Side chains at a nanobody interface with the toxin YafQ

The surface our nanobody covers is mostly one helical face of YafQ, the toxin of the YafQ-DinJ toxin-antitoxin system. Polar and charged side chains run along that face, with a hydrophobic patch beside them. Every structure here is a computer prediction, and every outcome is calculated from the modelled interface, not measured.

Here is the target: MREVVLTASFKKDYKRLSRSGQHDMQRLQEVTTKLANDDFLDEKYRDHALIGNWQDCRECHIKPDWLLIYQLRENELILVRTGSHSDLF

And here is the starting binder: QVQLQESGGGLVQPGGSLRLSCAASGFAVSNNYMSWVRQAPGEGREWVSSITGLTGYTYYADSVKGRFTIARDNVKNTLYLLMDSLKSDDTAVYYCARISVFTDDSSWGQGTQVTVSS

Predicted complex (target, then binder):
């Protein structure tokens, strides 16, 4: 199981989403746990690599307009950002 | 108040089986990421197994895979660890925990001793 590492930006995103009352943070924990264990994500999560300014990042969809941007290192899972498409792009 | 109480530990022969229980109060086990963690004498804590809150997907450390089973009972609000084919290396205090990977909040029980000896 990879060590989960949170960026400062992710922590801000997390606080914002958790305060909204509109986001079930258990969904985020489930996806994070799967990624940390190198488990397969279902097609509905639309996991894919990002390019350009997001070098070495991947994106998946907790929900259709709830994204998780992350990086995989040898022993780490780095959570970079989370939020809607408009929040992140 | 969140409380976790483990039970079901004891002395068992190698190759034996035990079922540990963790009674939870103050929250629903089925809505939370729940873990078993063990600590052998003179060693740090070692993660054993976890079950996810929403889908109930299970994960195991390589050292226990195929021998241990994590489960939960939503009606009793109880987490279980079914341990088979026990070895002397499994001797430890076993803790039930609710651990968040996003915050420093965690809740732990007081532990239950499992001793595997011939």

We number sequentially along each chain, without an antibody numbering scheme. Every substitution is in the binder, and each round is built on the running best and compared with it.

Round 1. We begin in CDR2 with T52N, where threonine rests against the target's Glu30 and Thr33. The model expects binding to fall sharply, so we keep the starting design. The variant cannot be placed reliably on the target, which leaves no contacts to explain the drop.

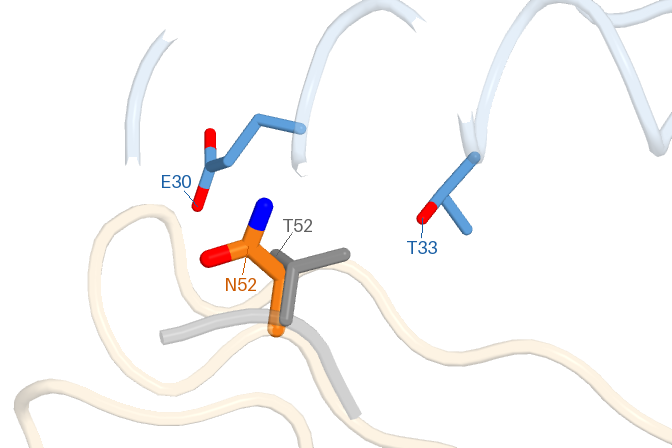
T52N laid onto the earlier design's pose, with the old side chain gray, the new one orange, and the target's Glu30 and Thr33 blue. Dashes in these pictures mark polar contacts in a single prediction; the text counts only contacts that most of the models share.

Round 2. V101L lengthens a CDR3 side chain that touches the target's Gln29. It is worth a look, because it improves predicted binding, and we carry it forward. Leucine meets the target's Thr32, while the binder's Trp47 picks up target Met1 and its Leu54 gains a backbone hydrogen bond with target Gln26. The extra reach probably fits the helix better.

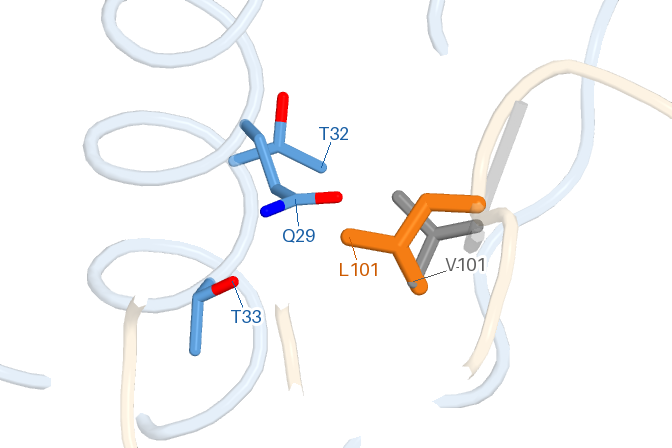
V101L beside the target's Gln29, Thr32 and Thr33.

Round 3. F102L replaces a CDR3 ring nestled among the target's Phe10, Tyr14, Leu28, Gln29, Thr32 and Leu79. We enter this as a predicted regression from the running best, and phenylalanine stays. Despite gains elsewhere, leucine loses target Phe10 and Leu79, suggesting that it is too short to fill this hydrophobic pocket.

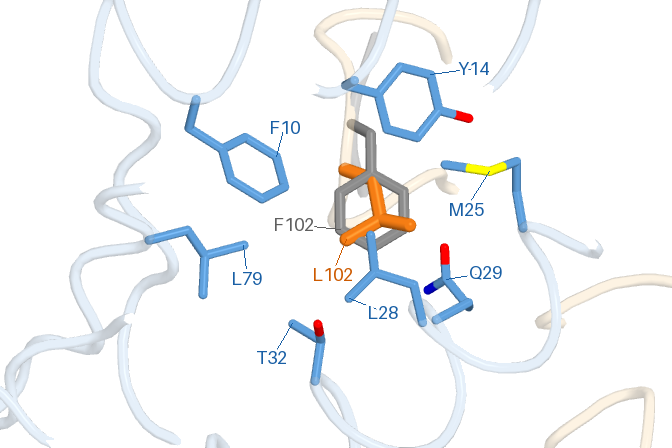
F102L among target residues including Phe10, Tyr14, Leu28 and Leu79.

Round 4. L101Y puts a ring where leucine meets the target's Thr32. The computed effect is unfavorable, so we keep leucine. Tyrosine touches target Val4, Gln29, Thr32 and Thr33, hydrogen bonding to the last, but the binder's Thr52 loses its bond to target Glu30. Accommodating the ring may disturb CDR2.

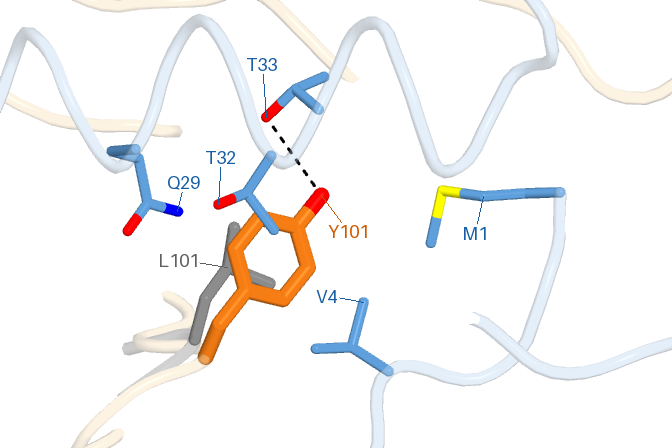
L101Y with the target's Val4, Gln29, Thr32 and Thr33.

Round 5. Y57S trims a CDR2 tyrosine lying against the target's Lys34. If we make it, the nanobody is predicted to bind better, and this becomes the running best. Serine only grazes target Glu30, but the binder's Gly53 gains a backbone hydrogen bond with target Gln29. Perhaps the loop settles differently, though the contacts offer no firm explanation.

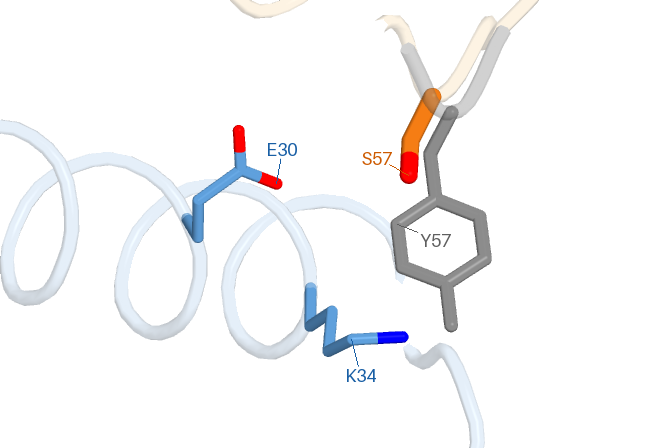
Y57S near the target's Glu30 and Lys34.

Round 6. S100N changes a CDR3 serine that has no lasting contact with the target. The variant behaves in the model as an improved binder, and we keep it. Asparagine just brushes target Tyr14 and Gln29, and the binder's Gly53 loses its bond. However, binder Leu101 and Thr103 gain packing against target Thr32 and Tyr14, respectively, so the benefit may be indirect.

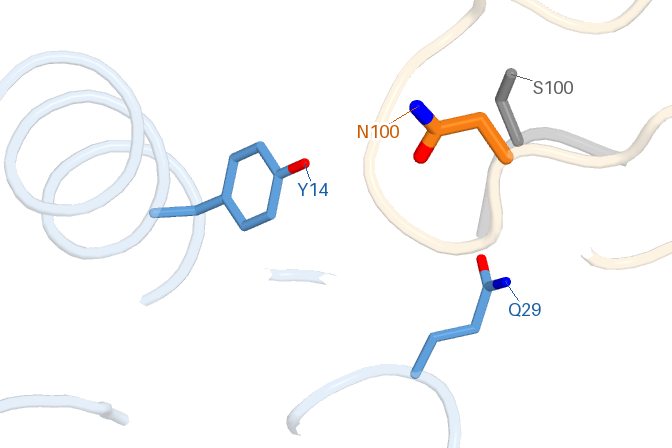
S100N near the target's Tyr14 and Gln29.

Round 7. Now consider N31G+Y33L+T55S. In CDR1, Asn31 skims target Gln26 and Tyr33 covers target Gln29 and Thr33; in CDR2, Thr55 packs and hydrogen bonds with target Glu30. The model expects binding to rise, and all three go forward. Glycine still skims Gln26, leucine keeps Gln29, and serine preserves the bonds to Glu30. New hydrogen bonds join binder Ser57 to target Lys34, and the backbone at binder Ile99 and Leu101 to target Gln29. Smaller side chains may allow a closer approach, but we cannot credit any one substitution.

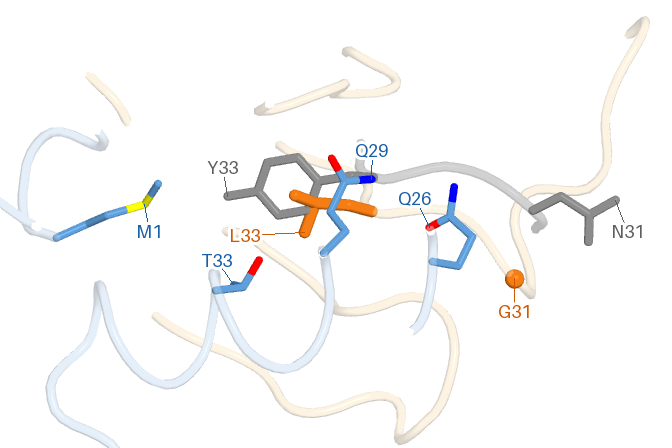
Y33L and N31G with the target's Met1, Gln26, Gln29 and Thr33.

Round 8. T52Y enlarges a threonine that hydrogen bonds to target Glu30 and lies against it and Thr33. It deserves a look, because it severely impairs predicted binding; threonine stays. Tyrosine extends to target Lys34 but lacks the hydrogen bond. Binder Leu54 loses packing against target Arg27 and Glu30, and binder Ser55 loses its backbone bond. The ring probably wedges CDR2 away from the helix.

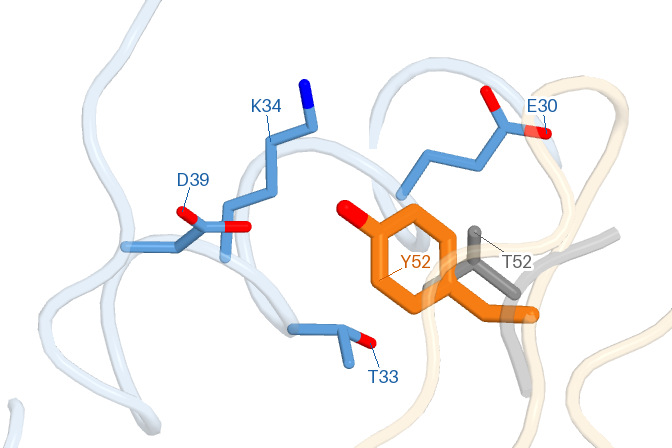
T52Y with the target's Glu30, Thr33, Lys34 and Asp39.

Round 9. Next is N32E+L33H+L54T. The binder's Asn32 brushes target Gln26, its Leu33 touches target Gln29, and its Leu54 lies across target Gln26, Arg27 and Glu30. This goes down as a predicted regression, and the running best stands. Glutamate and histidine hydrogen bond to target Gln26 and Thr33, respectively, while threonine retains only Glu30. Lost packing may outweigh the new bonds, although the effects cannot be separated.

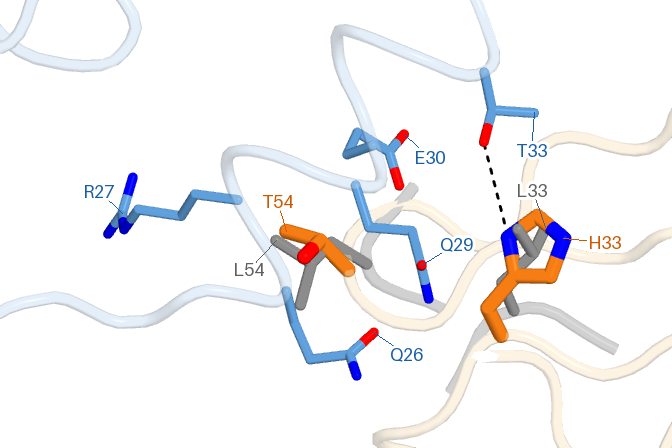
L54T and L33H with the target's Gln26, Arg27, Gln29, Glu30 and Thr33.

Round 10. N32L+L54H+Y59W alters the same Asn32 and Leu54, plus CDR2's Tyr59, which spans target Thr33, Lys34, Asn37 and Asp39 and hydrogen bonds to that aspartate. The prediction is strongly unfavorable, so we keep none of them. Tryptophan reproduces tyrosine's contacts and leucine stays peripheral, but histidine scarcely reaches the target. Binder Thr52 and Ser57 also lose their hydrogen bonds, suggesting that the combination unseats CDR2.

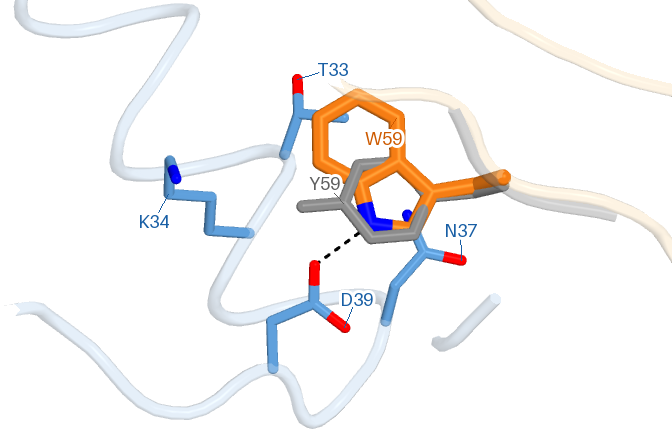
Y59W with the target's Thr33, Lys34, Asn37 and Asp39.

Round 11. G53K+Y59H+F102K replaces a glycine grazing target Glu30, the tyrosine bonded to target Asp39, and the phenylalanine in the pocket. If these are made, the nanobody is expected to bind far worse, so we leave them behind. No dependable binding arrangement emerges. Burying lysine's charge in a hydrophobic pocket is a plausible cost, but the other substitutions may contribute.

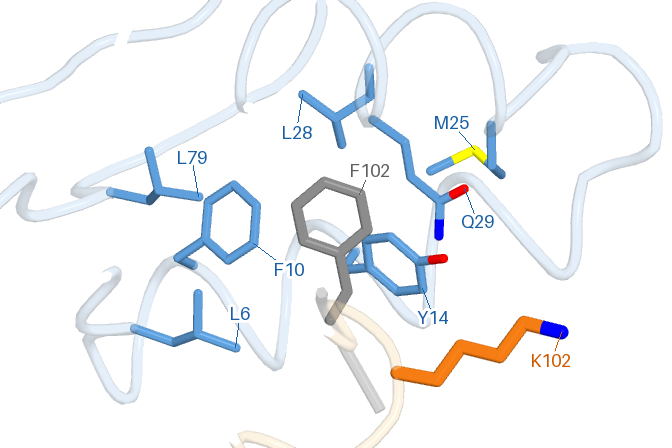
F102K with target residues including Phe10, Tyr14, Leu28 and Leu79.

Round 12. L54K+S55N+Y59E changes the leucine and serine that hold target Glu30, and the tyrosine at target Asp39. The variant is modelled as a badly compromised binder and is set aside. Lysine and asparagine make no persistent contact, and binder Thr52 and Ile99 lose hydrogen bonds. Glutamate bonds to target Asn37 but brings negative charge close to Asp39. Repulsion and a loosened CDR2 could both matter.

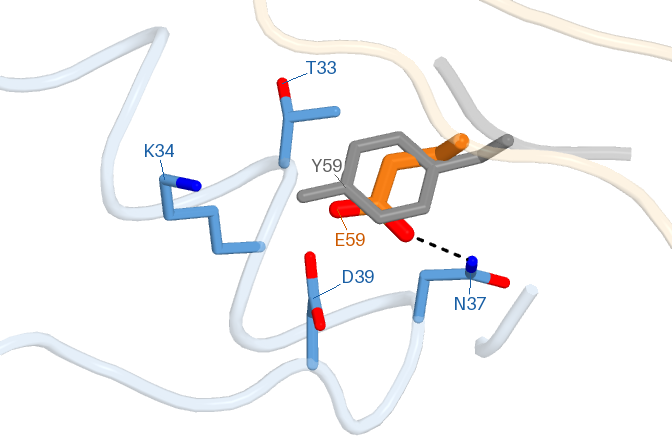
Y59E with the target's Thr33, Lys34, Asn37 and Asp39.

Round 13. G56P replaces a CDR2 glycine in glancing contact with target Glu30. The model expects binding to fall, so glycine stays. Proline has no regular target contact, and binder Ser55 loses a hydrogen bond to Glu30. Proline's constrained backbone probably distorts the turn.

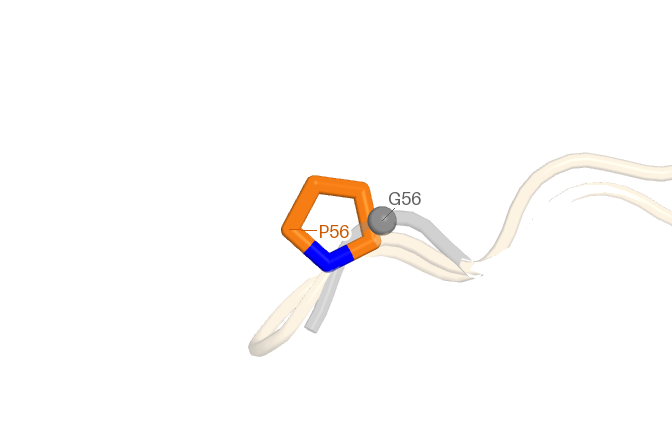
G56P, with no target residue close enough to be drawn.

Round 14. T103I changes a CDR3 threonine leaning on the target's Tyr14. It merits a look, because it hardly moves predicted binding; we retain threonine. Isoleucine leans on the same ring, suggesting that either branched side chain serves and the hydroxyl adds little.

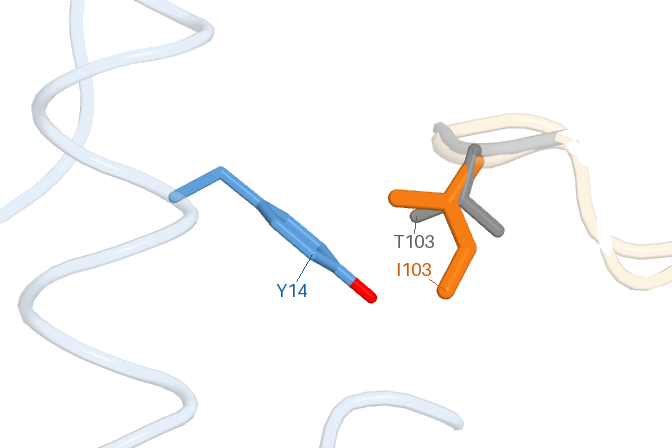
T103I beside the target's Tyr14.

Round 15. We return to F102L in the current running best, where phenylalanine still reaches target Phe10 and Leu79. The entry is a predicted regression, and the ring stays. Leucine again misses those residues, while binder Leu101 trades target Gln29 for Val4 and Thr33. The repeat strengthens the inference that this pocket needs filling.

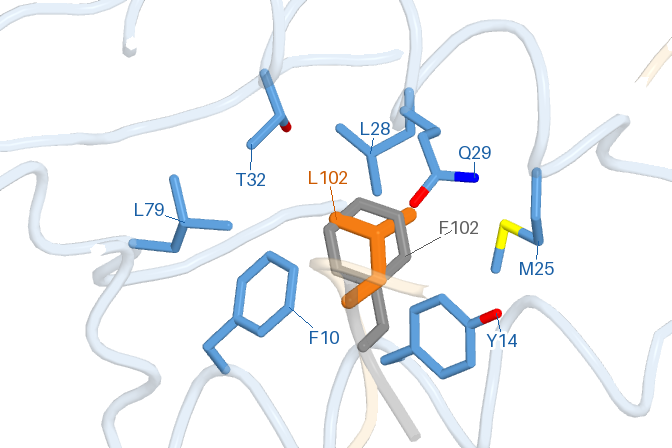
F102L with target residues including Phe10, Tyr14, Thr32 and Leu79.

Round 16. We also revisit T52N, with threonine now hydrogen bonded to target Glu30 as well as touching it and Thr33. If we make the substitution, predicted binding is about equal to the running best, so threonine remains. Asparagine keeps the packing and bonds to Glu30's side chain and backbone. The contrast with round 1 suggests that tolerance here depends on the surrounding binder residues.

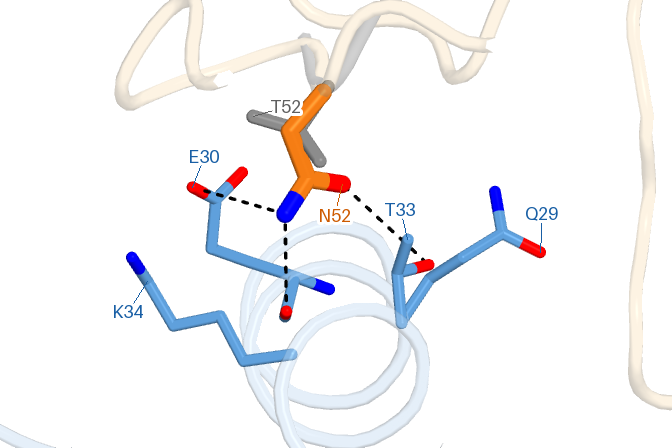
T52N with the target's Gln29, Glu30, Thr33 and Lys34.

Round 17. S57W replaces the serine hydrogen bonded to target Lys34. With this substitution, the nanobody is expected to bind about equally well, and we keep serine. Tryptophan lies against target Glu30 and Lys34, and binder Gly53 gains a backbone bond with Glu30. These gains may offset the lost bond, so size alone is unlikely to explain round 5.

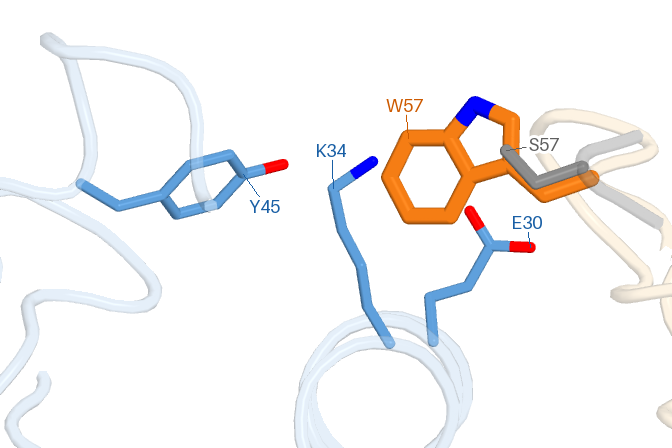
S57W with the target's Glu30, Lys34 and Tyr45.

The best design overall comes from round 7 and carries N31G+Y33L+T55S+Y57S+S100N+V101L. Its interface is confidently modelled, and its predicted binding is far better than that of the starting design.

Here is its sequence: QVQLQESGGGLVQPGGSLRLSCAASGFAVSGNLMSWVRQAPGEGREWVSSITGLSGSTYYADSVKGRFTIARDNVKNTLYLLMDSLKSDDTAVYYCARINLFTDDSSWGQGTQVTVSS

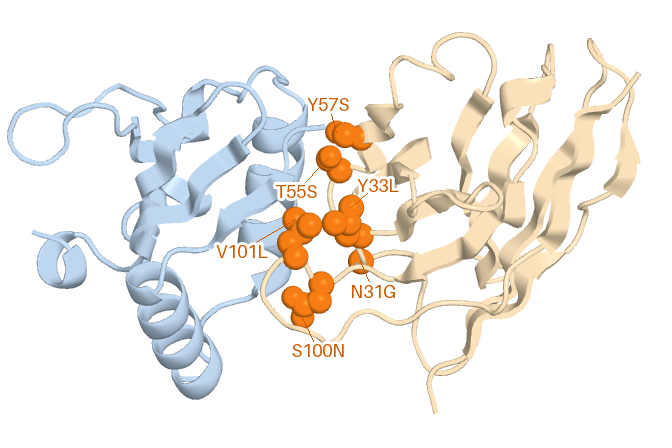
The final complex, with the target pale blue, the binder pale orange, and side chains that differ from the start as orange spheres.

So what does this target want from a binder? In CDR3, the predictions favor phenylalanine at 102, reaching the target's Phe10 and Leu79, and leucine at 101 over valine or tyrosine. They prefer asparagine to serine at 100, while 103 accepts threonine or isoleucine against target Tyr14.

In CDR2, they favor a close fit around target Glu30: a compact polar residue at 52, a small hydrogen bond donor at 55, and glycine at 56. Position 57 accepts serine or tryptophan. The binder's Leu54 supplies hydrophobic packing and its Tyr59 bonds to target Asp39, though these, like position 55 and the smaller CDR1 residues, are tested only in combinations.

The predictions argue against a bulky ring at binder position 52, proline at 56 and a shorter side chain at 102. With less certainty, because other substitutions come along, they also discourage polar residues at 54, positive charge in the hydrophobic pocket, and negative charge beside the target's Asp39.